# Designing a minibinder for UDP-3-O-acylglucosamine N-acyltransferase

This site on a Bacteroidota UDP-3-O-acylglucosamine N-acyltransferase asks a binder to handle two kinds of surface at once. Its loops mix hydrophobic side chains with exposed backbone groups that can form hydrogen bonds, while a neighboring helix sets methionine, leucine and alanine among positive charges. A binder has to cover the nonpolar parts without stranding the polar ones. All structures and outcomes here are model predictions, and experiments could tell a different story.

Target sequence: MIGDDVIIHSNTVIGADAFYFKRRPEGYDKMVSCGRVIIHDRVEIGASCTIDKGVSGDTQIGVGTKLDNHIHVGHDTVIGRNCLFAAQVGIAGVVVVEDDVILWGQVGVQKDLVIGKGAVVLGQSGIAKSLEGGITYFGSPVREAREKMKELAMVKRLPELIKILDETNS

Starting binder: GSSRKELLERYELNTKSDNEAWRFIGKLAQELGLDFYLMDAGVDDDDDDDELIQYFVGKKYDLVVIMTKKKLRVKIYKNN

Here is the predicted structure of the unmutated complex.
Amino acid sequence: MIGDDVIIHSNTVIGADAFYFKRRPEGYDKMVSCGRVIIHDRVEIGASCTIDKGVSGDTQIGVGTKLDNHIHVGHDTVIGRNCLFAAQVGIAGVVVVEDDVILWGQVGVQKDLVIGKGAVVLGQSGIAKSLEGGITYFGSPVREAREKMKELAMVKRLPELIKILDETNS
Amino acid sequence: GSSRKELLERYELNTKSDNEAWRFIGKLAQELGLDFYLMDAGVDDDDDDDELIQYFVGKKYDLVVIMTKKKLRVKIYKNN
Repeated sequence: MIGDDVIIHSNTVIGADAFYFKRRPEGYDKMVSCGRVIIHDRVEIGASCTIDKGVSGDTQIGVGTKLDNHIHVGHDTVIGRNCLFAAQVGIAGVVVVEDDVILWGQVGVQKDLVIGKGAVVLGQSGIAKSLEGGITYFGSPVREAREKMKELAMVKRLPELIKILDETNS
Repeated sequence: GSSRKELLERYELNTKSDNEAWRFIGKLAQELGLDFYLMDAGVDDDDDDDELIQYFVGKKYDLVVIMTKKKLRVKIYKNN
């Protein structure tokens, strides 16, 4: 199901089976994937992406969303309008990415989460819980970006702080 | 003298939030790859409005991002 003015670059796979297995005594049994992929109008998808179909529902990419190269979109994930995902973003199954979300390169998203409208996630971040919209996040696991940057700056000061504590105790 | 890196572009604008600033940077950096890695972060905390200074490196470009909750400055340097 592909809308108008869609561009899909070379080597991108649309409609691969969900990564969905049930553990049995003898190993793993594959669960059947019966859903679809819906790509709405003006979506552009880079090269070598993998877009899984839904198990019983639809994997969707909303109007105007742009995906760079080498992106995985897991089964039953619903991506909103006007999102921007950079290269090597990996999104697990059953994720909701609301409108206007920006994911920088090599961001990973765990399954069954919601990324709120207008969130920005900086590169190489790991998303392990649902995110409030309108906030910028960084790190793995993520924090609000300003606070994460302050944390990193403080880590550089640890030797100085330890020295101050030693002097205070003497 | 100039550094080993060439200043390509400079931006300075008022912003309503960090998220608005990063959305601007994200759209600006889209053509630059959005594959930037944080190398260093610092905070100038001598007033009520923390100034966050961040250095991101990419393949072809580096970003120096200087921001308060009300103002964004970005410098883009080309790597050689």

The binder lays its first helix against the target's loops, around Trp104 and Thr136, and its strands against the target helix that includes Arg146 through Lys156. Residues numbered above 80 belong to the target; lower numbers are the binder's unless stated otherwise. Each trial is compared with the reference, the best design so far, which is initially the starting binder. Replacements come in groups, so their individual effects can only be inferred.

## Trial 1: W22H, R23N, T68W

Together, W22H, R23N and T68W are predicted to be strongly deleterious. The variant cannot be placed reliably on the target. In the reference, Trp22 in the first helix lies against target Trp104, Leu122 and Thr136, and Arg23 hydrogen-bonds to the backbone of Asp100 and Gly118. Smaller side chains plausibly give up both coverage and reach, while tryptophan adds bulk where loop residue Thr68 only grazes Arg146.

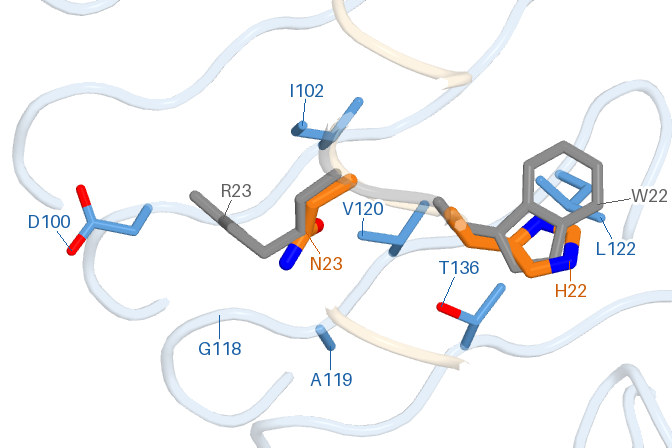
W22H and R23N overlaid on the earlier pose near target Asp100, Gly118, Leu122 and Thr136, with old side chains gray, new ones orange and target residues blue. Only one of the repeated predictions is pictured each time, with dashes for its possible hydrogen bonds; some don't hold up in repeat predictions, and the text doesn't count them.

## Trial 2: I25L, Q30R, L52I

The variant with I25L, Q30R and L52I comes out behind in the prediction. Ile25 rests on target Trp104, which leucine only brushes. Arg30 keeps the glutamine's contact with Leu84, and strand residue Ile52 still meets Arg146 and Met149. The looser fit against the tryptophan may be the cost, despite small gains elsewhere.

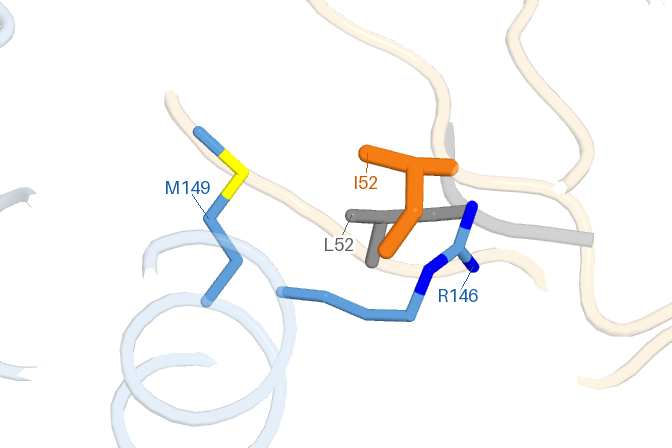
L52I beside target Arg146 and Met149.

## Trial 3: N19M, Q30E, G33K

The predicted effect of N19M, Q30E and G33K is strongly negative. No dependable binding arrangement emerges. Asn19 in the first helix hydrogen-bonds to target Thr136 and to the backbone of Gly118 and Ile135, and methionine has no amide to do the same. The other replacements add charges, one beside Leu84 and one at a loop position away from the interface.

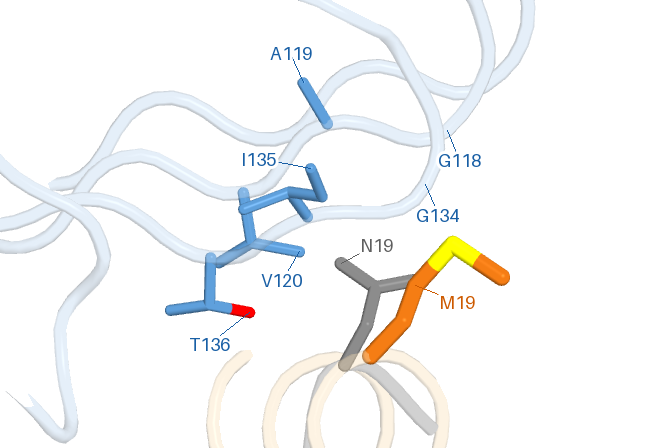
N19M overlaid on the earlier pose among target Gly118, Ile135 and Thr136.

## Trial 4: G26S, L52V, Q54V

The combination of G26S, L52V and Q54V is computed to be favorable, and it becomes the reference. Gly26 hardly reaches the target, whereas serine fits against Ile102 and Trp104 and hydrogen-bonds to the latter. Val52 preserves the contacts with Arg146 and Met149, Val54 the one with Met149, and Val43 now reaches Ala153. Serine seems to fill a small gap, while valine suits both a strand and a methionine neighbor.

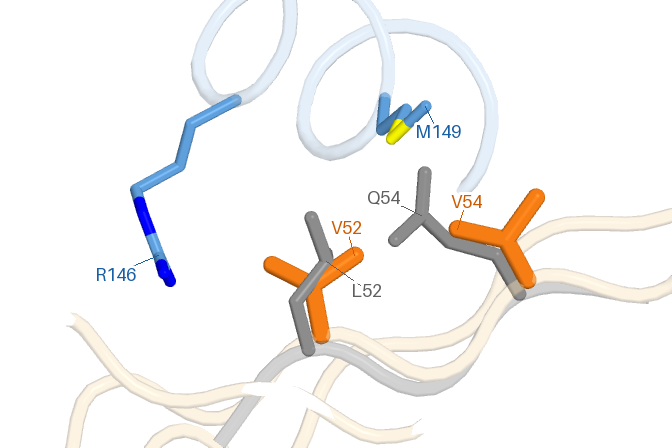
L52V and Q54V facing target Arg146 and Met149.

## Trial 5: N19H, Y37I, D50L

With N19H, Y37I and D50L, the design falls far behind in the prediction. His19 still hydrogen-bonds to target Gly118 and Thr136 but misses the bond to Ile135. In a binder loop, Leu50 gives up the aspartate's salt bridge to Lys150 and backbone hydrogen bond to Arg146. Position 37 loses only a marginal contact. Ile25 also leaves Trp104, so the cost may be spread across the interface.

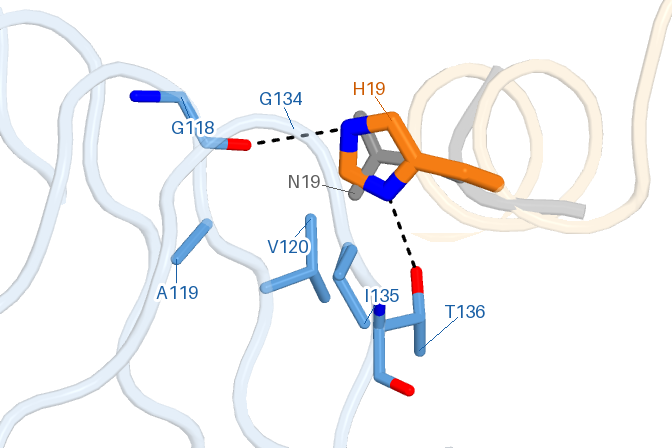
N19H with target Gly118, Val120, Ile135 and Thr136.

## Trial 6: Q30F, F36I, A41V

Q30F, F36I and A41V are predicted to be beneficial as a group, and they are carried into the reference. In the second strand, Val41 extends the alanine's contact with target Met149 to Leu152 and Ala153, keeping its backbone hydrogen bond to Lys156. Phe30 and Ile36 make no lasting target contact, giving up Leu84 and a light touch on Trp104, respectively. Fuller coverage of the target helix is the likeliest explanation.

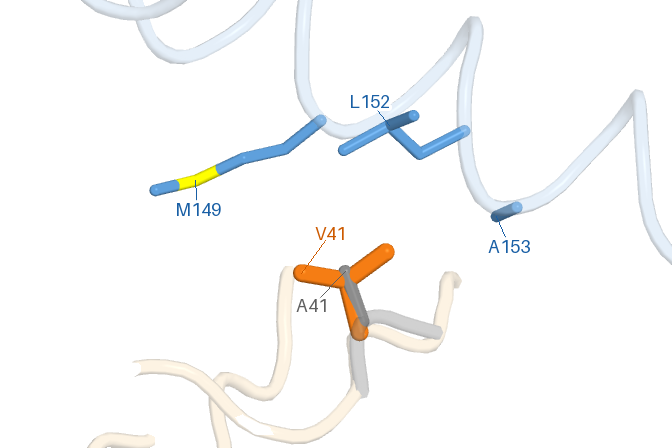
A41V against target Met149, Leu152 and Ala153.

## Trial 7: N19E, W22L, V41A

The set N19E, W22L and V41A is computed to be highly unfavorable. Its position on the target is uncertain. Glutamate cannot donate hydrogen bonds as the Asn19 amide does, and leucine offers less surface than Trp22, which now spans target Leu122, Thr136 and Met149. Alanine also removes the branches that reach Leu152 and Ala153.

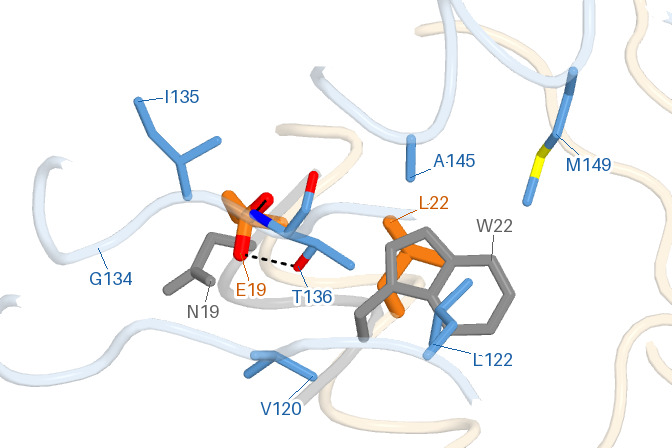
N19E and W22L near target Leu122, Ile135, Thr136 and Met149.

## Trial 8: I25T, D40P, V43D

The predicted effect of I25T, D40P and V43D is negative. The binder settles differently, and all three positions disengage: Ile25 from target Trp104, Asp40 from its salt bridge with Lys156, and Val43 from Lys150 and Ala153. Proline may also distort the strand, since neighboring Val41 loses its backbone hydrogen bond. Aspartate at 43 finds no salt bridge, although the valine lay against a lysine.

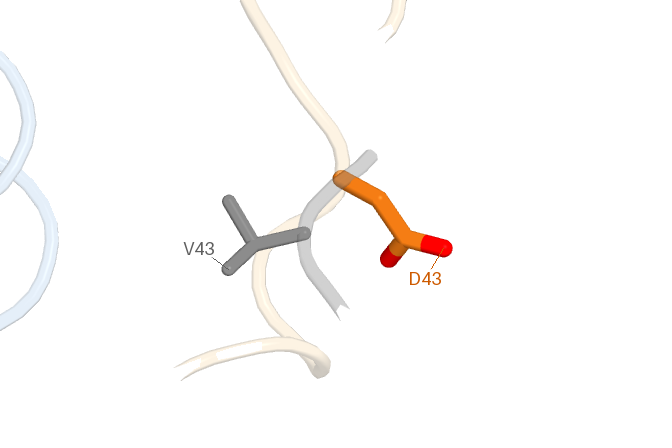
V43D, with the old binder overlaid on the new pose and no target residue near enough to draw.

## Trial 9: R23Q, G42E, D47S

R23Q, G42E and D47S are predicted to be about neutral, leaving the reference unchanged. Gln23 lets go of target Asp100 but keeps the arginine's hydrogen bond to the Gly118 backbone and its contact with Val120. Neither Glu42 nor Ser47 engages the target, and their predecessors contribute little contact. A long hydrogen-bond donor appears sufficient at 23, even without a charge.

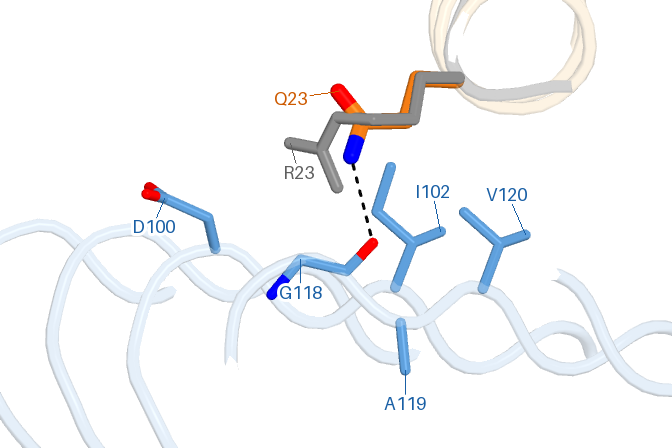
R23Q near target Asp100, Gly118 and Val120.

## Trial 10: S26A, V41A, V54Q

Making S26A, V41A and V54Q puts the design far behind in the prediction. Ala26 still touches target Ile102 and Trp104 but has no hydroxyl to bond with. Ala41 retains only the backbone bond to Lys156. Gln54 stays against Met149, though Val52 loses that contact. The result supports the value of these reference residues as a set, without ranking them.

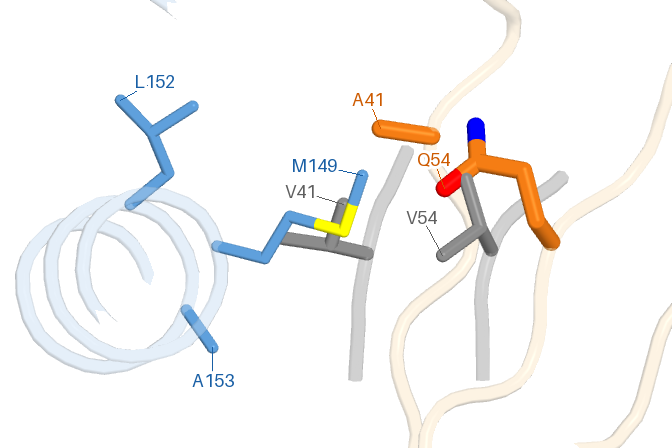
V41A and V54Q alongside target Met149, Leu152 and Ala153.

## Trial 11: D18L, N19R, M67N

D18L, N19R and M67N have a strongly negative predicted effect. The modelled complex is too uncertain to read contacts from. Leucine cannot replace the salt bridge from helix residue Asp18 to target Arg146, and arginine is probably too long for the backbone groups that Asn19 engages. Met67 only skims Arg146 in the reference.

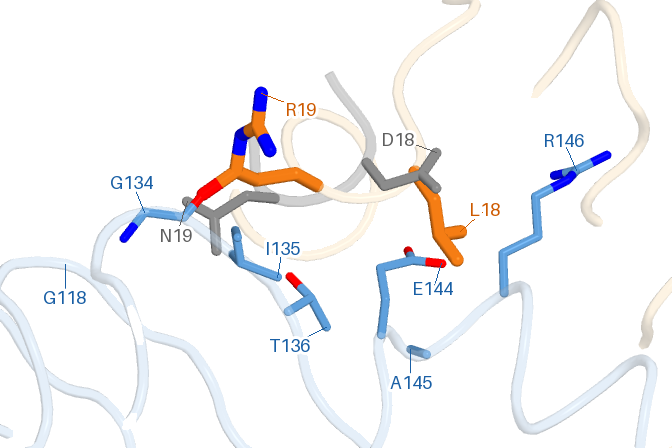
D18L and N19R near target Gly118, Thr136, Glu144 and Arg146.

## Trial 12: N19Y, R23S, V41F

The N19Y, R23S and V41F variant is computed to be very unfavorable. The binder repositions, with Tyr19 leaving the asparagine's partners for target Asn82, Asp100 and Ile102. Ser23 loses the arginine's backbone hydrogen bonds, and Asp18 parts from Arg146. Phe41 keeps Met149 and Leu152 while trading Ala153 for Phe138. The new contacts apparently do not compensate for the original polar network.

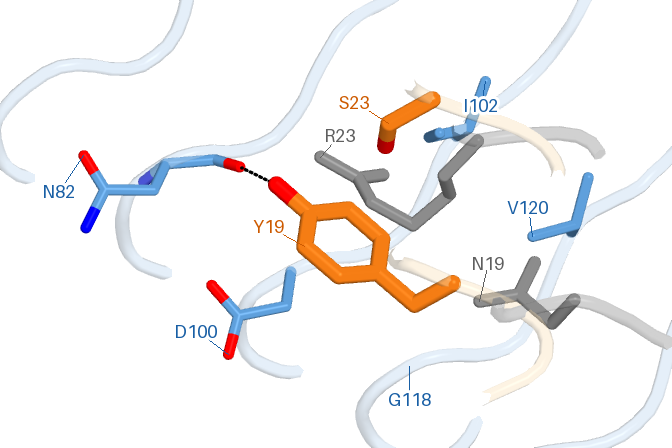
N19Y and R23S near target Asn82, Asp100, Ile102 and Gly118, with the old binder overlaid on the new pose.

## Trial 13: D18T, S26I, V43Q

D18T, S26I and V43Q together are predicted to be highly deleterious. Thr18 forfeits the salt bridge to target Arg146, and Gln43 only grazes Lys150 and Ala153, where valine fits closely. Ile26 contacts Ile102 and Trp104 without the serine's hydrogen bond. Its extra bulk may also explain why neighboring Ile25 comes away from the tryptophan.

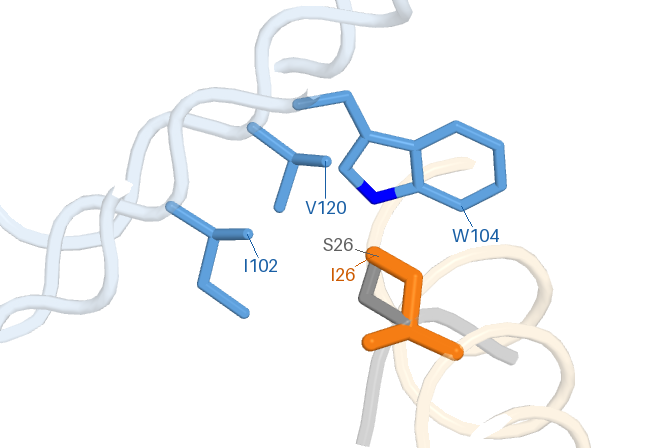
S26I beside target Ile102, Trp104 and Val120.

## Trial 14: D18E, K27R, D40G

The design carrying D18E, K27R and D40G comes out behind in the prediction. Glu18 preserves the salt bridge to target Arg146 and remains near the like-charged Glu144. Arg27 loses only faint contacts. Gly40 drops the salt bridge to Lys156, and Val41 loses both Leu152 and its backbone bond, suggesting that glycine loosens this strand.

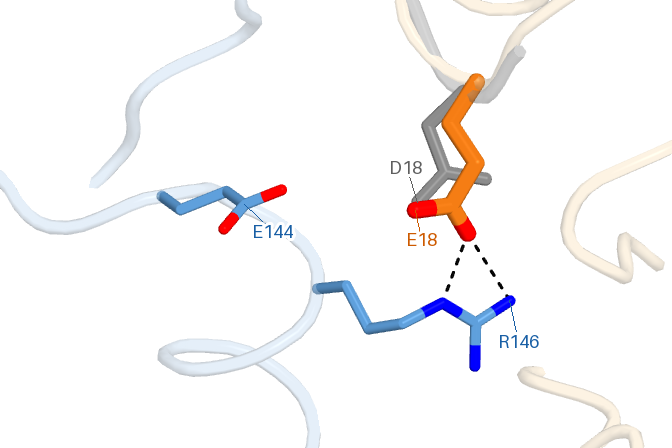
D18E with target Glu144 and Arg146.

## Trial 15: L38D, G42M, F56L

L38D, G42M and F56L come out roughly level in the prediction, so the reference stands. Asp38 abandons the leucine's contact with target Phe138, but binder Met39 picks it up, perhaps offsetting the loss. Met42 does not engage the target. In the third strand, Leu56 takes over the phenylalanine's contact with Trp104, suggesting that an aromatic ring is optional there.

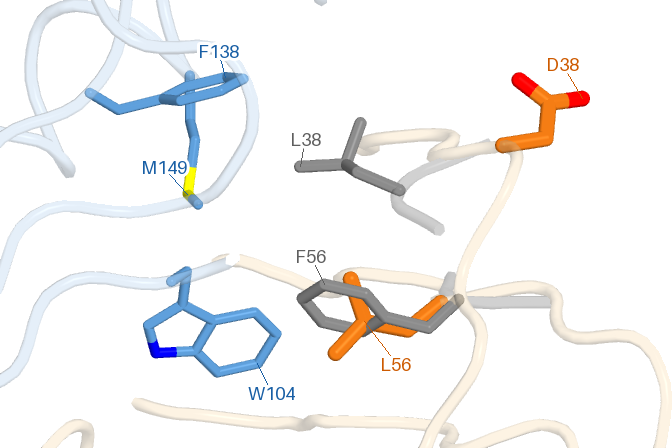
F56L and L38D near target Trp104, Phe138 and Met149.

## Trial 16: D18K, L38V, K69D

The predicted effect of D18K, L38V and K69D is severely negative. Lys18 puts a positive side chain against target Arg146 in place of a salt bridge. Loop residue Asp69 forms its own bridge to that arginine, where lysine merely lay alongside, but this does not rescue the design. Val38 falls short of Phe138, although trial 15 tolerates losing that contact from position 38.

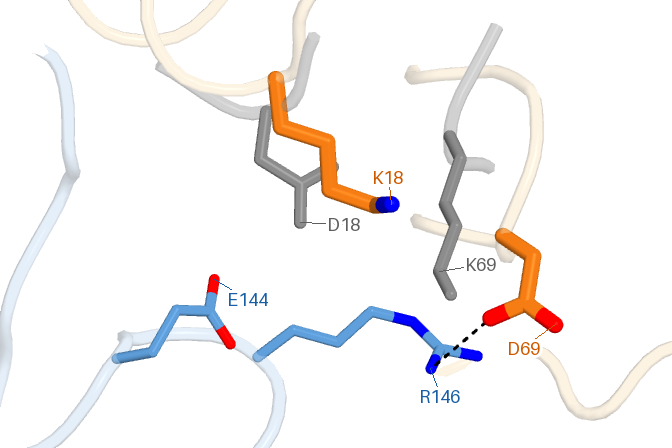
D18K and K69D around target Glu144 and Arg146.

## Trial 17: D18E, E51M, F56H

Combining D18E, E51M and F56H is computed to be strongly unfavorable. Glu18 again pairs with target Arg146, and strand residue Met51 gains contact with Arg146 and Met149. However, the more polar His56 leaves Trp104, and Asp50 loses its salt bridge and backbone bond to Arg146. Keeping an acid at 18 is evidently not enough, and the contacts do not single out one cause.

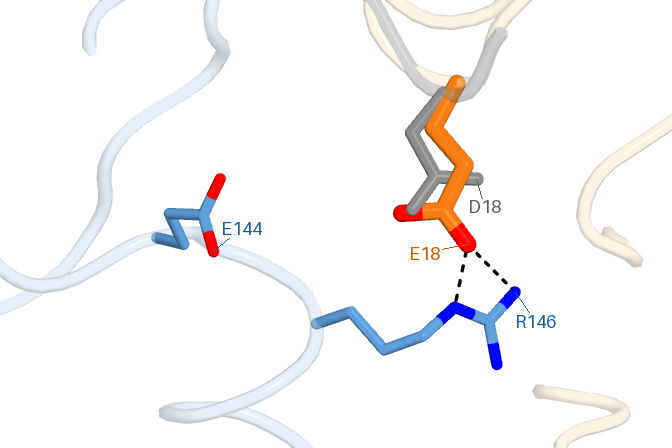
D18E next to target Glu144 and Arg146.

## Trial 18: D40E, D50L, F56E

D40E, D50L and F56E are predicted to be deleterious. Glu40 fails to keep the salt bridge to target Lys156 despite its unchanged charge. Leu50 exchanges salt bridges with Arg146 and Lys150 for nonpolar contact with Arg146 and Met149, while Glu56 leaves Trp104. Binder Asp35 also approaches the target's Asp68, a possible source of repulsion.

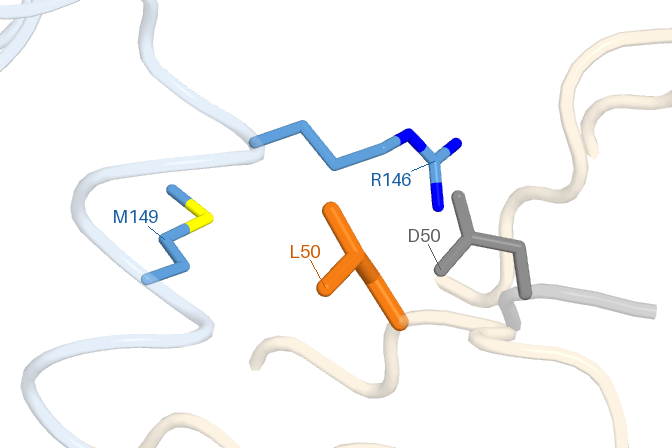
D50L near target Arg146 and Met149, with the old binder overlaid on the new pose.

## The resulting design

The best design is the reference from trial 6, carrying G26S, Q30F, F36I, A41V, L52V and Q54V. It comes out far ahead of the starting binder in the prediction, and its interface is modelled with confidence.

Final binder: GSSRKELLERYELNTKSDNEAWRFISKLAFELGLDIYLMDVGVDDDDDDDEVIVYFVGKKYDLVVIMTKKKLRVKIYKNN

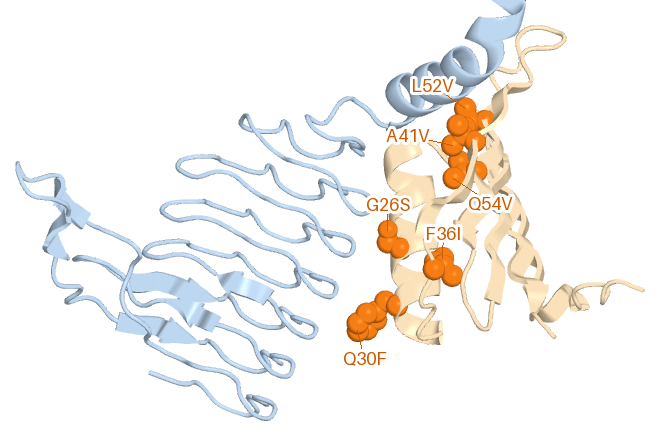
The final complex, with the target pale blue, the binder pale orange and side chains that differ from the start as orange spheres.

## What this target wants from a binder

Against the target's loops, the predictions favor a compact amide at binder position 19, bonding to Gly118, Ile135 and Thr136. Every variant that replaces Asn19 falls far behind, though always with other changes. They also favor tryptophan at 22 and a long donor, arginine or glutamine, at 23. Around target Trp104, they prefer isoleucine at 25, the small hydroxyl of serine at 26, and phenylalanine or leucine at 56.

Along the target helix, the favored arrangement is valine at 41, 43, 52 and 54, covering Met149, Leu152, Ala153 and the nonpolar stems of the basic residues. Aspartates border this patch: 18 and 50 pair with Arg146, 50 also with Lys150, and 40 with Lys156. Designs with glutamate at 18 or 40 fare worse in the prediction, so side-chain length may matter as well as charge. Positions 42 and 47 appear tolerant, as does 38 when a neighbor covers Phe138.

The predictions argue against larger side chains at 19, removing those aspartates, placing proline or glycine at 40, and putting polar side chains at 25, 43 or 56.